User: The target is the DUF1697 domain-containing protein from Fundicoccus ignavus.

Target sequence: MGYILLLRAINVGGRNRVVMAELKQQLADLGFTQVISYINSGNLIFNSTLDRHQTRHTIQNMFQDFYDFELPFALISVTDFRQEYENLPDWWFLDNFYRQNILFFLPAYFDTKPFELMEPAGERIHFGNLAVYWAVLDEMTYKRSSYVKITGDAFYKQVTIRNLNTLKKLYELSENY

Starting binder: SRRDDDSDDSADDEALVKVILKIFGRLYEKYIGNNAALFFAAYNAFRRYLRENGLSGLSQRRLARLMVKAFKEFQAQ

Predicted structure:
């Protein structure tokens, strides 16, 4: 069964160093196969014989064994990822946005307050099962958006952010899983 | 406008919370270990329920309140 692994905040500012070649080998040593990575922000695809929950637990234990810093991650089945991608609203794929972000949910902790406080002021938002898909057409809308009002350190720890180009690449690469 | 929408809808809110609780129970196993994914998968399923039952007129504020109330109740189990 294919899985997408999305790491948060690795290889930034000389901290939380994760070498992709070493990570791929560590995943292979766990018995995962067809392990590939895309760019150094930590996007990986692989096959596992385990279900999602067991695969997540196995990876989390390995991270605790090999890394002395916290390594938050999202783990998404290729089936669920492709289904969500294929059901995204047409407006998401327009290329006229000033800002466009995908906020993939991290496990373990979920604070409902950003959801309760989100009152769109011209931004477009789609709540997927796996991520929030957010976009604004111009800078004035961005500055007035609920996104700017609710984003802080606590919120950023609940998500890992990607752009449309990465999403499209993961969709393309996941076809072989 | 000076509407008291929240107080006017409280009996219906309890029924809707029960629907959301059933949805959480149905989705729980799939999303073990990812509370955000569970929450938003349930949110999307509940929106589908509302459309299918002619209840798609709920405000985003009321919808968020119902989801959060049901989520807290589900986690207390």
């Amino acid at each position: 069964m294919g899985y997408i692994l999305l790491l948060r905040a690795i290889n930034v500012g000389g901290r939380n160093r994760v070498v992709m070649a070493e990570l791929k080998q560590q995943l292979a040593d766990l018995g995962f196969t067809q392990v590939i990575s895309y760019i150094n922000s930590g996007n990986l695809i692989f096959n596992s014989t385990l279900d999602r929950h067991q695969t997540r637990h196995t990876i989390q234990n390995m991270f605790q064994d090999f890394y002395d810093f916290e390594l938050p991650f999202a783990l998404i089945s290729v089936t669920d990822f492709r289904q969500e991608y294929e059901n995204l609203p047409d407006w998401w794929f327009l290329d006229n946005f000033y800002r466009q972000n995908i906020l993939f949910f991290l496990p373990a902790y979920f604070d409902t307050k950003p959801f309760e406080l989100m009152e769109p002021a011209g931004e477009r938002i789609h709540f997927g099962n796996l991520a929030v898909y957010w976009a604004v057409l111009d800078e004035m809308t961005y500055k007035r958006s609920s996104y700017v009002k609710i984003t802080g350190d606590a919120f950023y720890k609940q998500v890992t952010i990607r752009n449309l180009n990465t999403l499209k690449k993961l969709y393309e690469l996941s076809e072989n899983y | 406008s000076r509407r008291d929408d929240d107080s006017d809808d409280s009996a219906d809110d309890e029924a809707l919370v029960k629907v959301i609780l059933k949805i959480f129970g149905r989705l729980y196993e799939k999303y073990i270990g990812n509370n955000a994914a569970l929450f938003f998968a349930a949110y999307n399923a509940f929106r589908r329920y509302l459309r299918e039952n002619g209840l798609s007129g709920l405000s985003q504020r009321r919808l968020a309140r119902l989801m959060v109330k049901a989520f807290k109740e589900f986690q207390a189990q």

All structures and outcomes here are computed predictions, with no experimental check.

If Met67Tyr goes into the binder's third helix, is the complex predicted to be more or less stable?

Expert: Much less stable. Met67 only grazes target Phe115, and with tyrosine there is no reliable binding pose. A rigid ring may not fit where flexible methionine does.

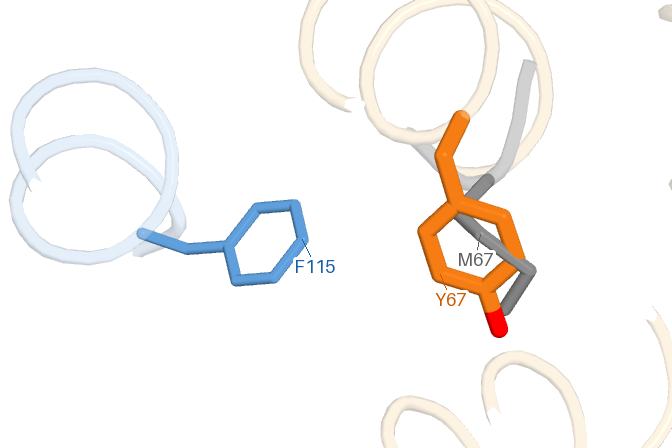
Met67Tyr beside target Phe115, with the old side chain gray, the new one orange and target residues blue. Each close-up shows one of several predicted models, with close polar atoms joined by dashes; a bond that most other predictions lack is treated as absent in the text.

User: I'm considering Phe40Tyr with Tyr43Asn, in the second helix. Is predicted binding better or worse than the running best?

Expert: Far worse. Tyr40 keeps phenylalanine's contacts with target Phe105, Phe110, Phe115 and Phe127, and adds Val132. Tyr43 lies against Phe115 and Phe127, but asparagine reaches only Phe115. Binder Arg47, Leu63 and Met67 gain packing, yet both edits bring polarity to a greasy patch, and either could be responsible.

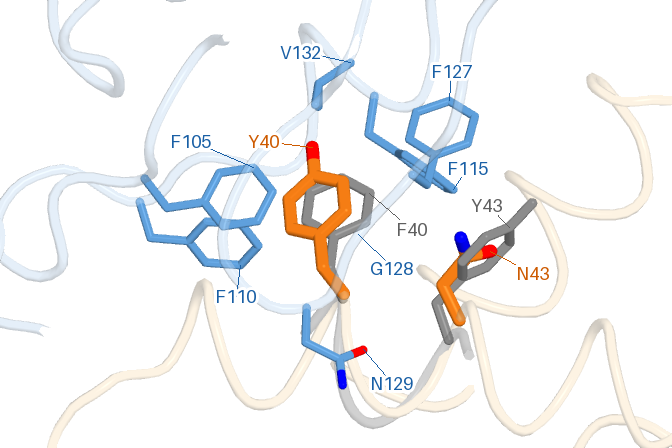
Phe40Tyr and Tyr43Asn with target Phe105, Phe110, Phe115, Phe127 and Val132.

User: Does Lys30Trp with Asn44Thr favour or disfavour predicted binding?

Expert: It strongly disfavours it, leaving no trustworthy pose. Lys30, in the first helix, forms a salt bridge with target Asp80, which tryptophan cannot do. Asn44, in the second, hydrogen-bonds to target Asn129 and the Phe127 backbone, and threonine may be too short for that.

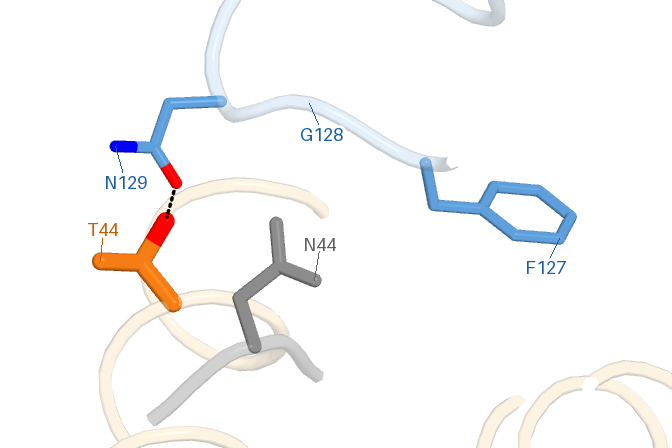
Asn44Thr with target Phe127, Gly128 and Asn129.

User: Would ordering Ala36Gly with Ser56Gly give me a better binder?

Expert: Yes, by prediction, and this becomes the running best. Ala36, in the second helix, packs against target Phe105 and Phe110, which glycine only brushes. Binder Asn34 gains packing and a backbone hydrogen bond with Phe105, perhaps because losing the methyl lets it settle closer. Loop position 56 has no consistent target contact either way, but its contribution can't be excluded.

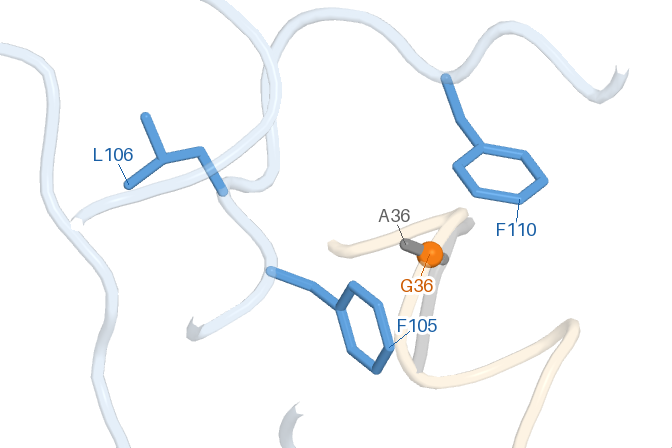
Ala36Gly with target Phe105, Leu106 and Phe110.

User: With Tyr43Glu, is the modelled complex more or less stable?

Expert: Much less stable. Tyrosine covers target Phe115 and Phe127, while glutamate makes no lasting contact. Binder Phe39 and Ala64 also lose Phe115, and Val68 loses target Glu116. A charge seems a poor substitute for a ring on this aromatic surface.

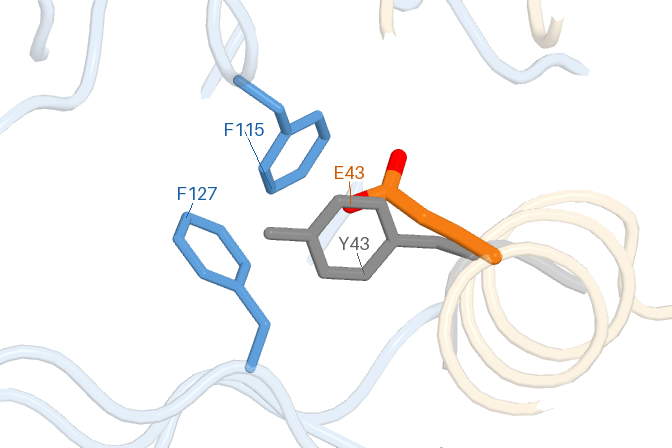
Tyr43Glu with target Phe115 and Phe127.

User: Should I expect Ala37Val with Phe39Asn, both in the second helix, to bind better or worse?

Expert: Far worse, with no dependable pose predicted. Ala37 lightly touches target Phe105 and Asn129, while Phe39 rests against target Phe110, Thr112 and Phe115. Losing that ring is a plausible cause, though branched valine may also fit badly.

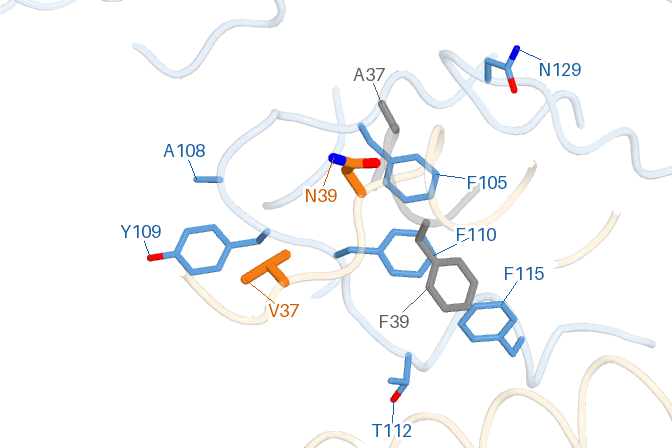
Ala37Val and Phe39Asn with target Phe105, Phe110, Thr112, Phe115 and Asn129.

User: Does Arg61Lys, in the third helix, favour binding or disfavour it?

Expert: Neither, the predictions suggest, so arginine stays. In the running best it only skims target Glu119, and lysine keeps the charge without any regular contact. There seems little to lose here.

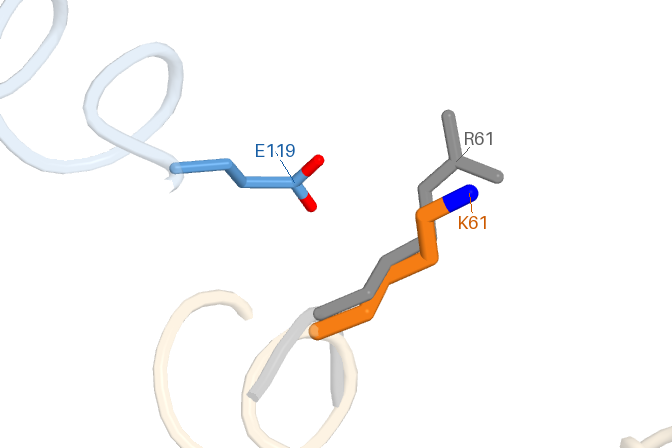
Arg61Lys near target Glu119.

User: Would Ala37Gln with Asn44Pro be an improvement?

Expert: No, predicted binding is far worse, and no convincing pose emerges. Proline cannot make Asn44's hydrogen bonds to target Phe127 and Asn129, and it tends to break helices. Glutamine might also crowd Ala37's spot beside target Phe105 and Asn129.

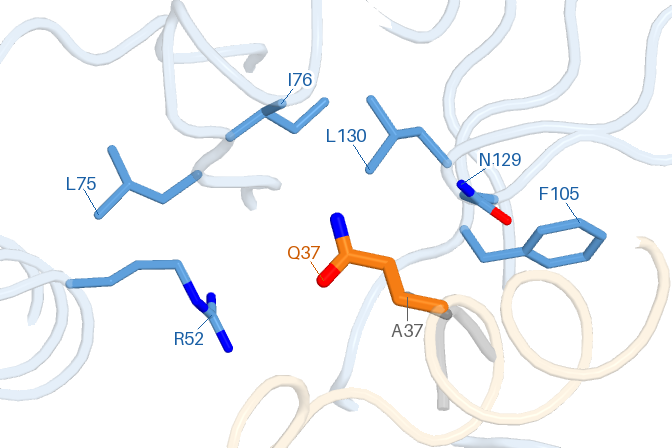
Ala37Gln with target Arg52, Phe105, Asn129 and Leu130.

User: Do Tyr31His and Asn35Trp together make the predicted complex more or less stable?

Expert: Much less stable. Tyr31, in the first helix, grazes target Arg52, Asn129 and Leu130, and histidine retains only Arg52. Trp35, in the second, packs on target Phe110 just as asparagine does. Binder Asn44 gains a hydrogen bond to the target Gly128 backbone, while Asn34 loses its packing on target Phe105. These modest shifts don't explain so large a drop.

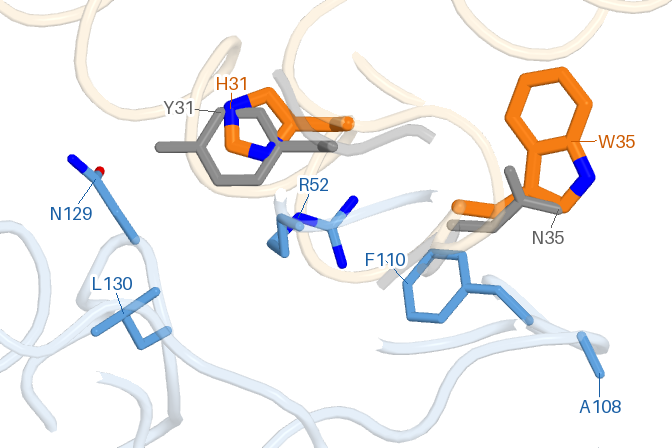
Tyr31His and Asn35Trp with target Arg52, Phe110, Asn129 and Leu130.

User: I'm deciding whether to order Ala37Asn. Does it bind better or worse than the running best?

Expert: Better; predicted binding improves, and the edit is carried forward. Where alanine hardly meets the target, asparagine hydrogen-bonds to the backbone of target Asn129 and Leu130 and packs against Leu130. Its short amide seems to have the right reach. The valine and glutamine mutants carried other edits, so they can't show how selective this position is.

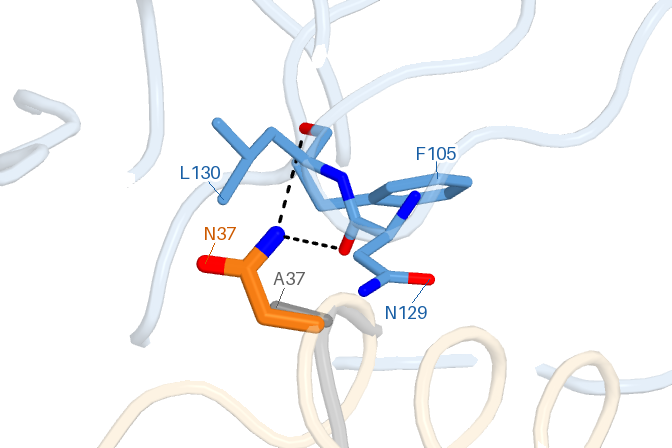
Ala37Asn with target Phe105, Asn129 and Leu130.

User: Does Ile32Pro with Asn34Glu, in the loop after the first helix, favour binding?

Expert: It disfavours predicted binding. Position 32 still packs on target His53, but its backbone hydrogen bond moves from target Arg52 to Arg56. Glu34 forms salt bridges with both arginines and keeps target Pro107, but gives up asparagine's bond to the Phe105 backbone. Binder Asn37 trades target Leu130 for Phe105, and Ala41 loses target Asn129. The new charge pairs apparently don't repay those losses.

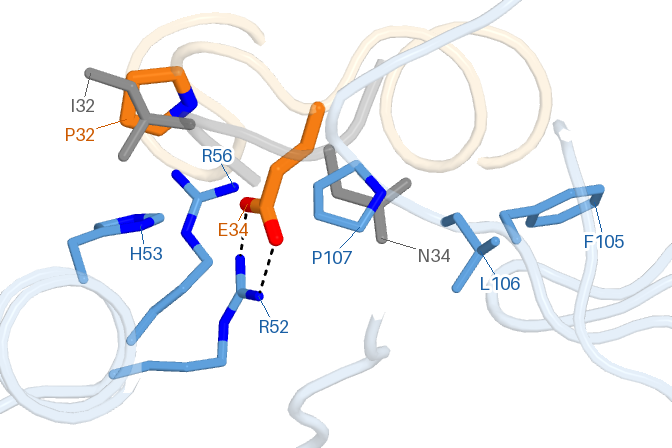
Ile32Pro and Asn34Glu with target Arg52, His53, Arg56, Phe105 and Pro107.

User: Would ordering Tyr31Phe give me a better binder than I have now?

Expert: No, an equivalent one by prediction, so tyrosine stays. Phenylalanine still brushes target Arg52 and Leu130, losing only the faint touch on Asn129. The hydroxyl appears dispensable.

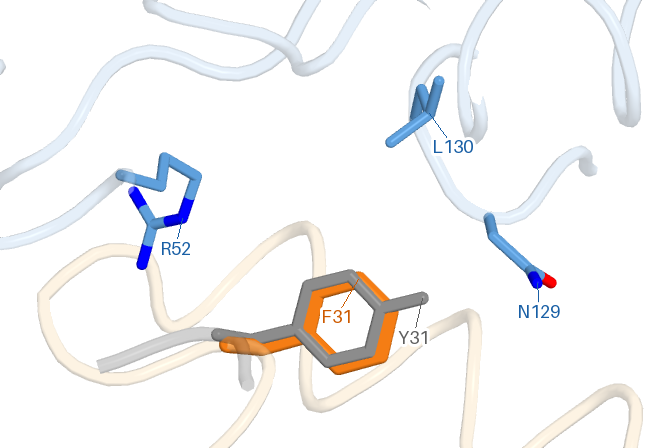
Tyr31Phe with target Arg52, Asn129 and Leu130.

User: If Phe39Thr goes in, is the complex more or less stable?

Expert: Much less stable in the prediction, with no credible pose. Threonine is probably too small and polar to replace a ring spanning target Phe110, Thr112 and Phe115. This single edit also suggests that Phe39Asn could have been enough to cause its pair's drop.

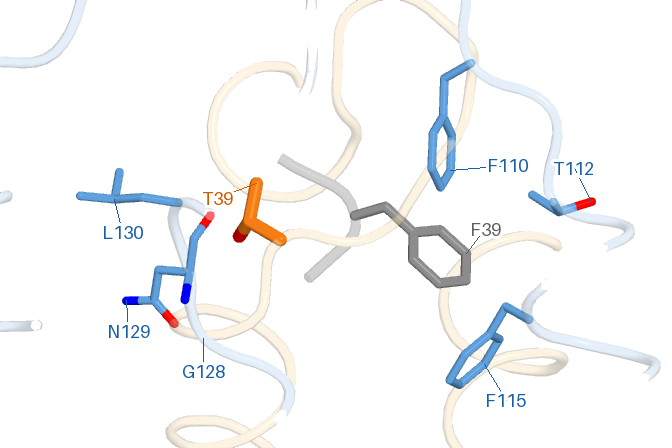
Phe39Thr laid onto the earlier design's pose, with target Phe110, Thr112 and Phe115.

User: Is Phe40Glu with Tyr43Arg expected to bind better or worse?

Expert: Far worse, and the binder can't be placed reliably. Between them, the two rings cover target Phe105, Phe110, Phe115 and Phe127. Putting charges there likely removes hydrophobic packing and makes the surface costly to bury.

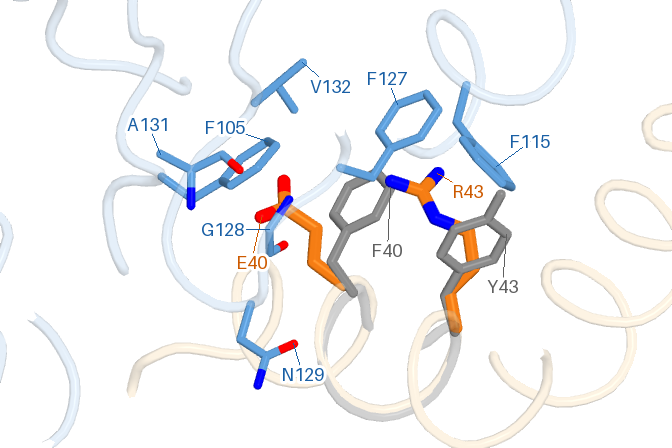
Phe40Glu and Tyr43Arg laid onto the earlier design's pose, with target Phe105, Phe115 and Phe127.

User: Does Tyr31His with Asn34Leu favour or disfavour predicted binding?

Expert: It heavily disfavours it. His31 loses tyrosine's light contacts. Leu34 merely brushes target Phe110, without asparagine's hydrogen bond to Phe105 or packing on Pro107. Binder Asn35 shifts from Phe110 to Pro107, while Lys30 loses its salt bridge and Ile32 its backbone bond. This end of the interface seems to slip, though either edit could be the cause.

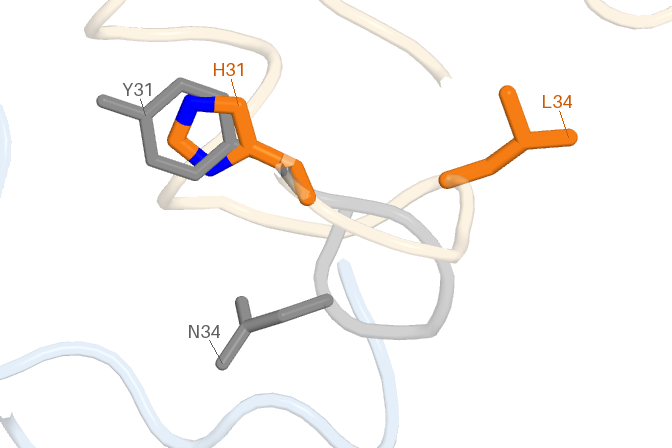
Tyr31His and Asn34Leu, with the old binder laid onto the new pose and no target residue close enough to draw.

User: Would Gln60Arg with Ala64Leu, both in the third helix, give me a better binder?

Expert: Yes, predicted binding is better, making this the running best. Gln60 only grazes target Phe115, whereas the longer arginine hydrogen-bonds to the target Met118 backbone. Leu64 exchanges alanine's packing on Phe115 for light contacts with target Phe115, Glu116 and Phe127, and binder Phe39 and Tyr43 stop packing on Phe115. The new bond may outweigh those losses, but neither edit is tested alone.

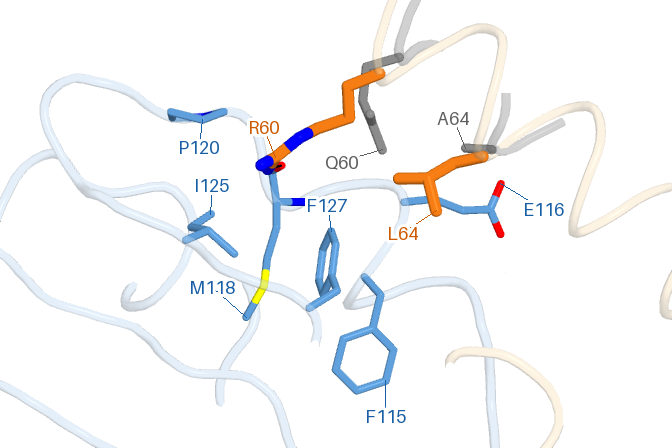
Gln60Arg and Ala64Leu with target Phe115, Glu116, Met118 and Phe127.

User: With Ala41Phe and Arg60Lys, is the modelled complex more or less stable?

Expert: Less stable. In the second helix, Phe41 extends alanine's contact with target Asn129 to Asp80 and Leu130, and binder Phe40 gains Asn129. Lys60 lies against target Phe127 and lacks the Met118 bond. Binder Asn34 and Asn37 lose packing on target Phe105 and Leu130, respectively. Crowding by the ring or the missing bond could account for the drop.

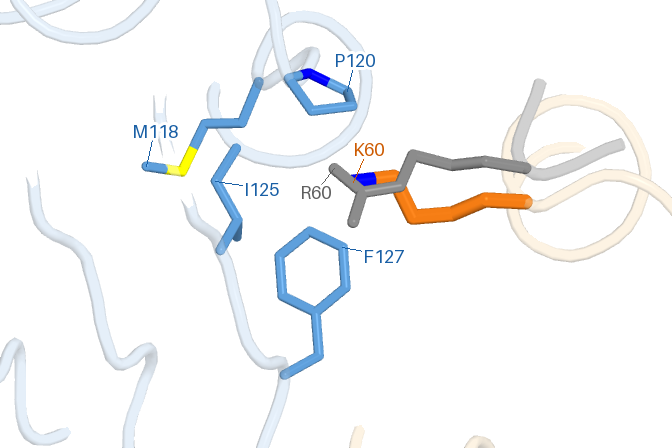
Arg60Lys with target Met118, Pro120, Ile125 and Phe127.

User: Which design is best overall, and what does this target want?

Expert: The best carries Ala36Gly, Ala37Asn, Ser56Gly, Gln60Arg and Ala64Leu. It is predicted to bind far better than the start, with a confidently modelled interface.

Final binder: SRRDDDSDDSADDEALVKVILKIFGRLYEKYIGNNGNLFFAAYNAFRRYLRENGLGGLSRRRLLRLMVKAFKEFQAQ

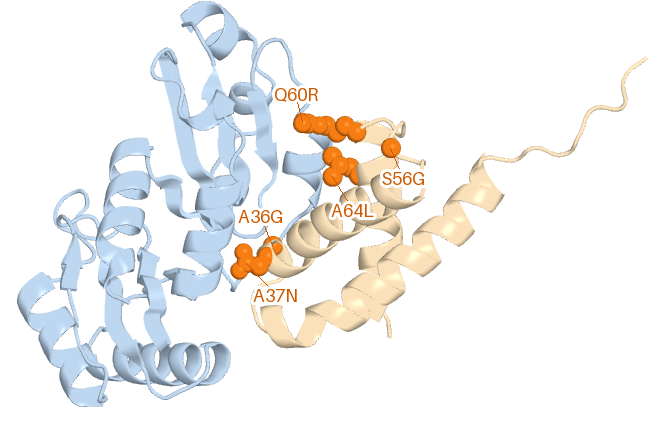
The whole final complex, with the target pale blue, the binder pale orange and side chains that differ from the start as orange spheres.

The predictions favour aromatic rings at binder positions 39, 40 and 43, covering target Phe105, Phe110, Phe115 and Phe127, with binder Val68 and Phe71 packing alongside on target Thr112. Around that core they favour short amides: binder Asn34, Asn37 and Asn44 bond to the target backbone at Phe105, Asn129 and Phe127, respectively. At the edges, binder Lys30 pairs with target Asp80, Ile32 meets target Arg52 and His53, and Arg60 reaches the target Met118 backbone.

Small residues at binder positions 36 and 41 appear suitable, though that evidence comes from paired edits. Position 31 tolerates phenylalanine and position 61 lysine. The predictions argue against small polar or charged replacements for the core rings, tyrosine at 67, and giving up backbone hydrogen bonds for extra bulk or new salt bridges.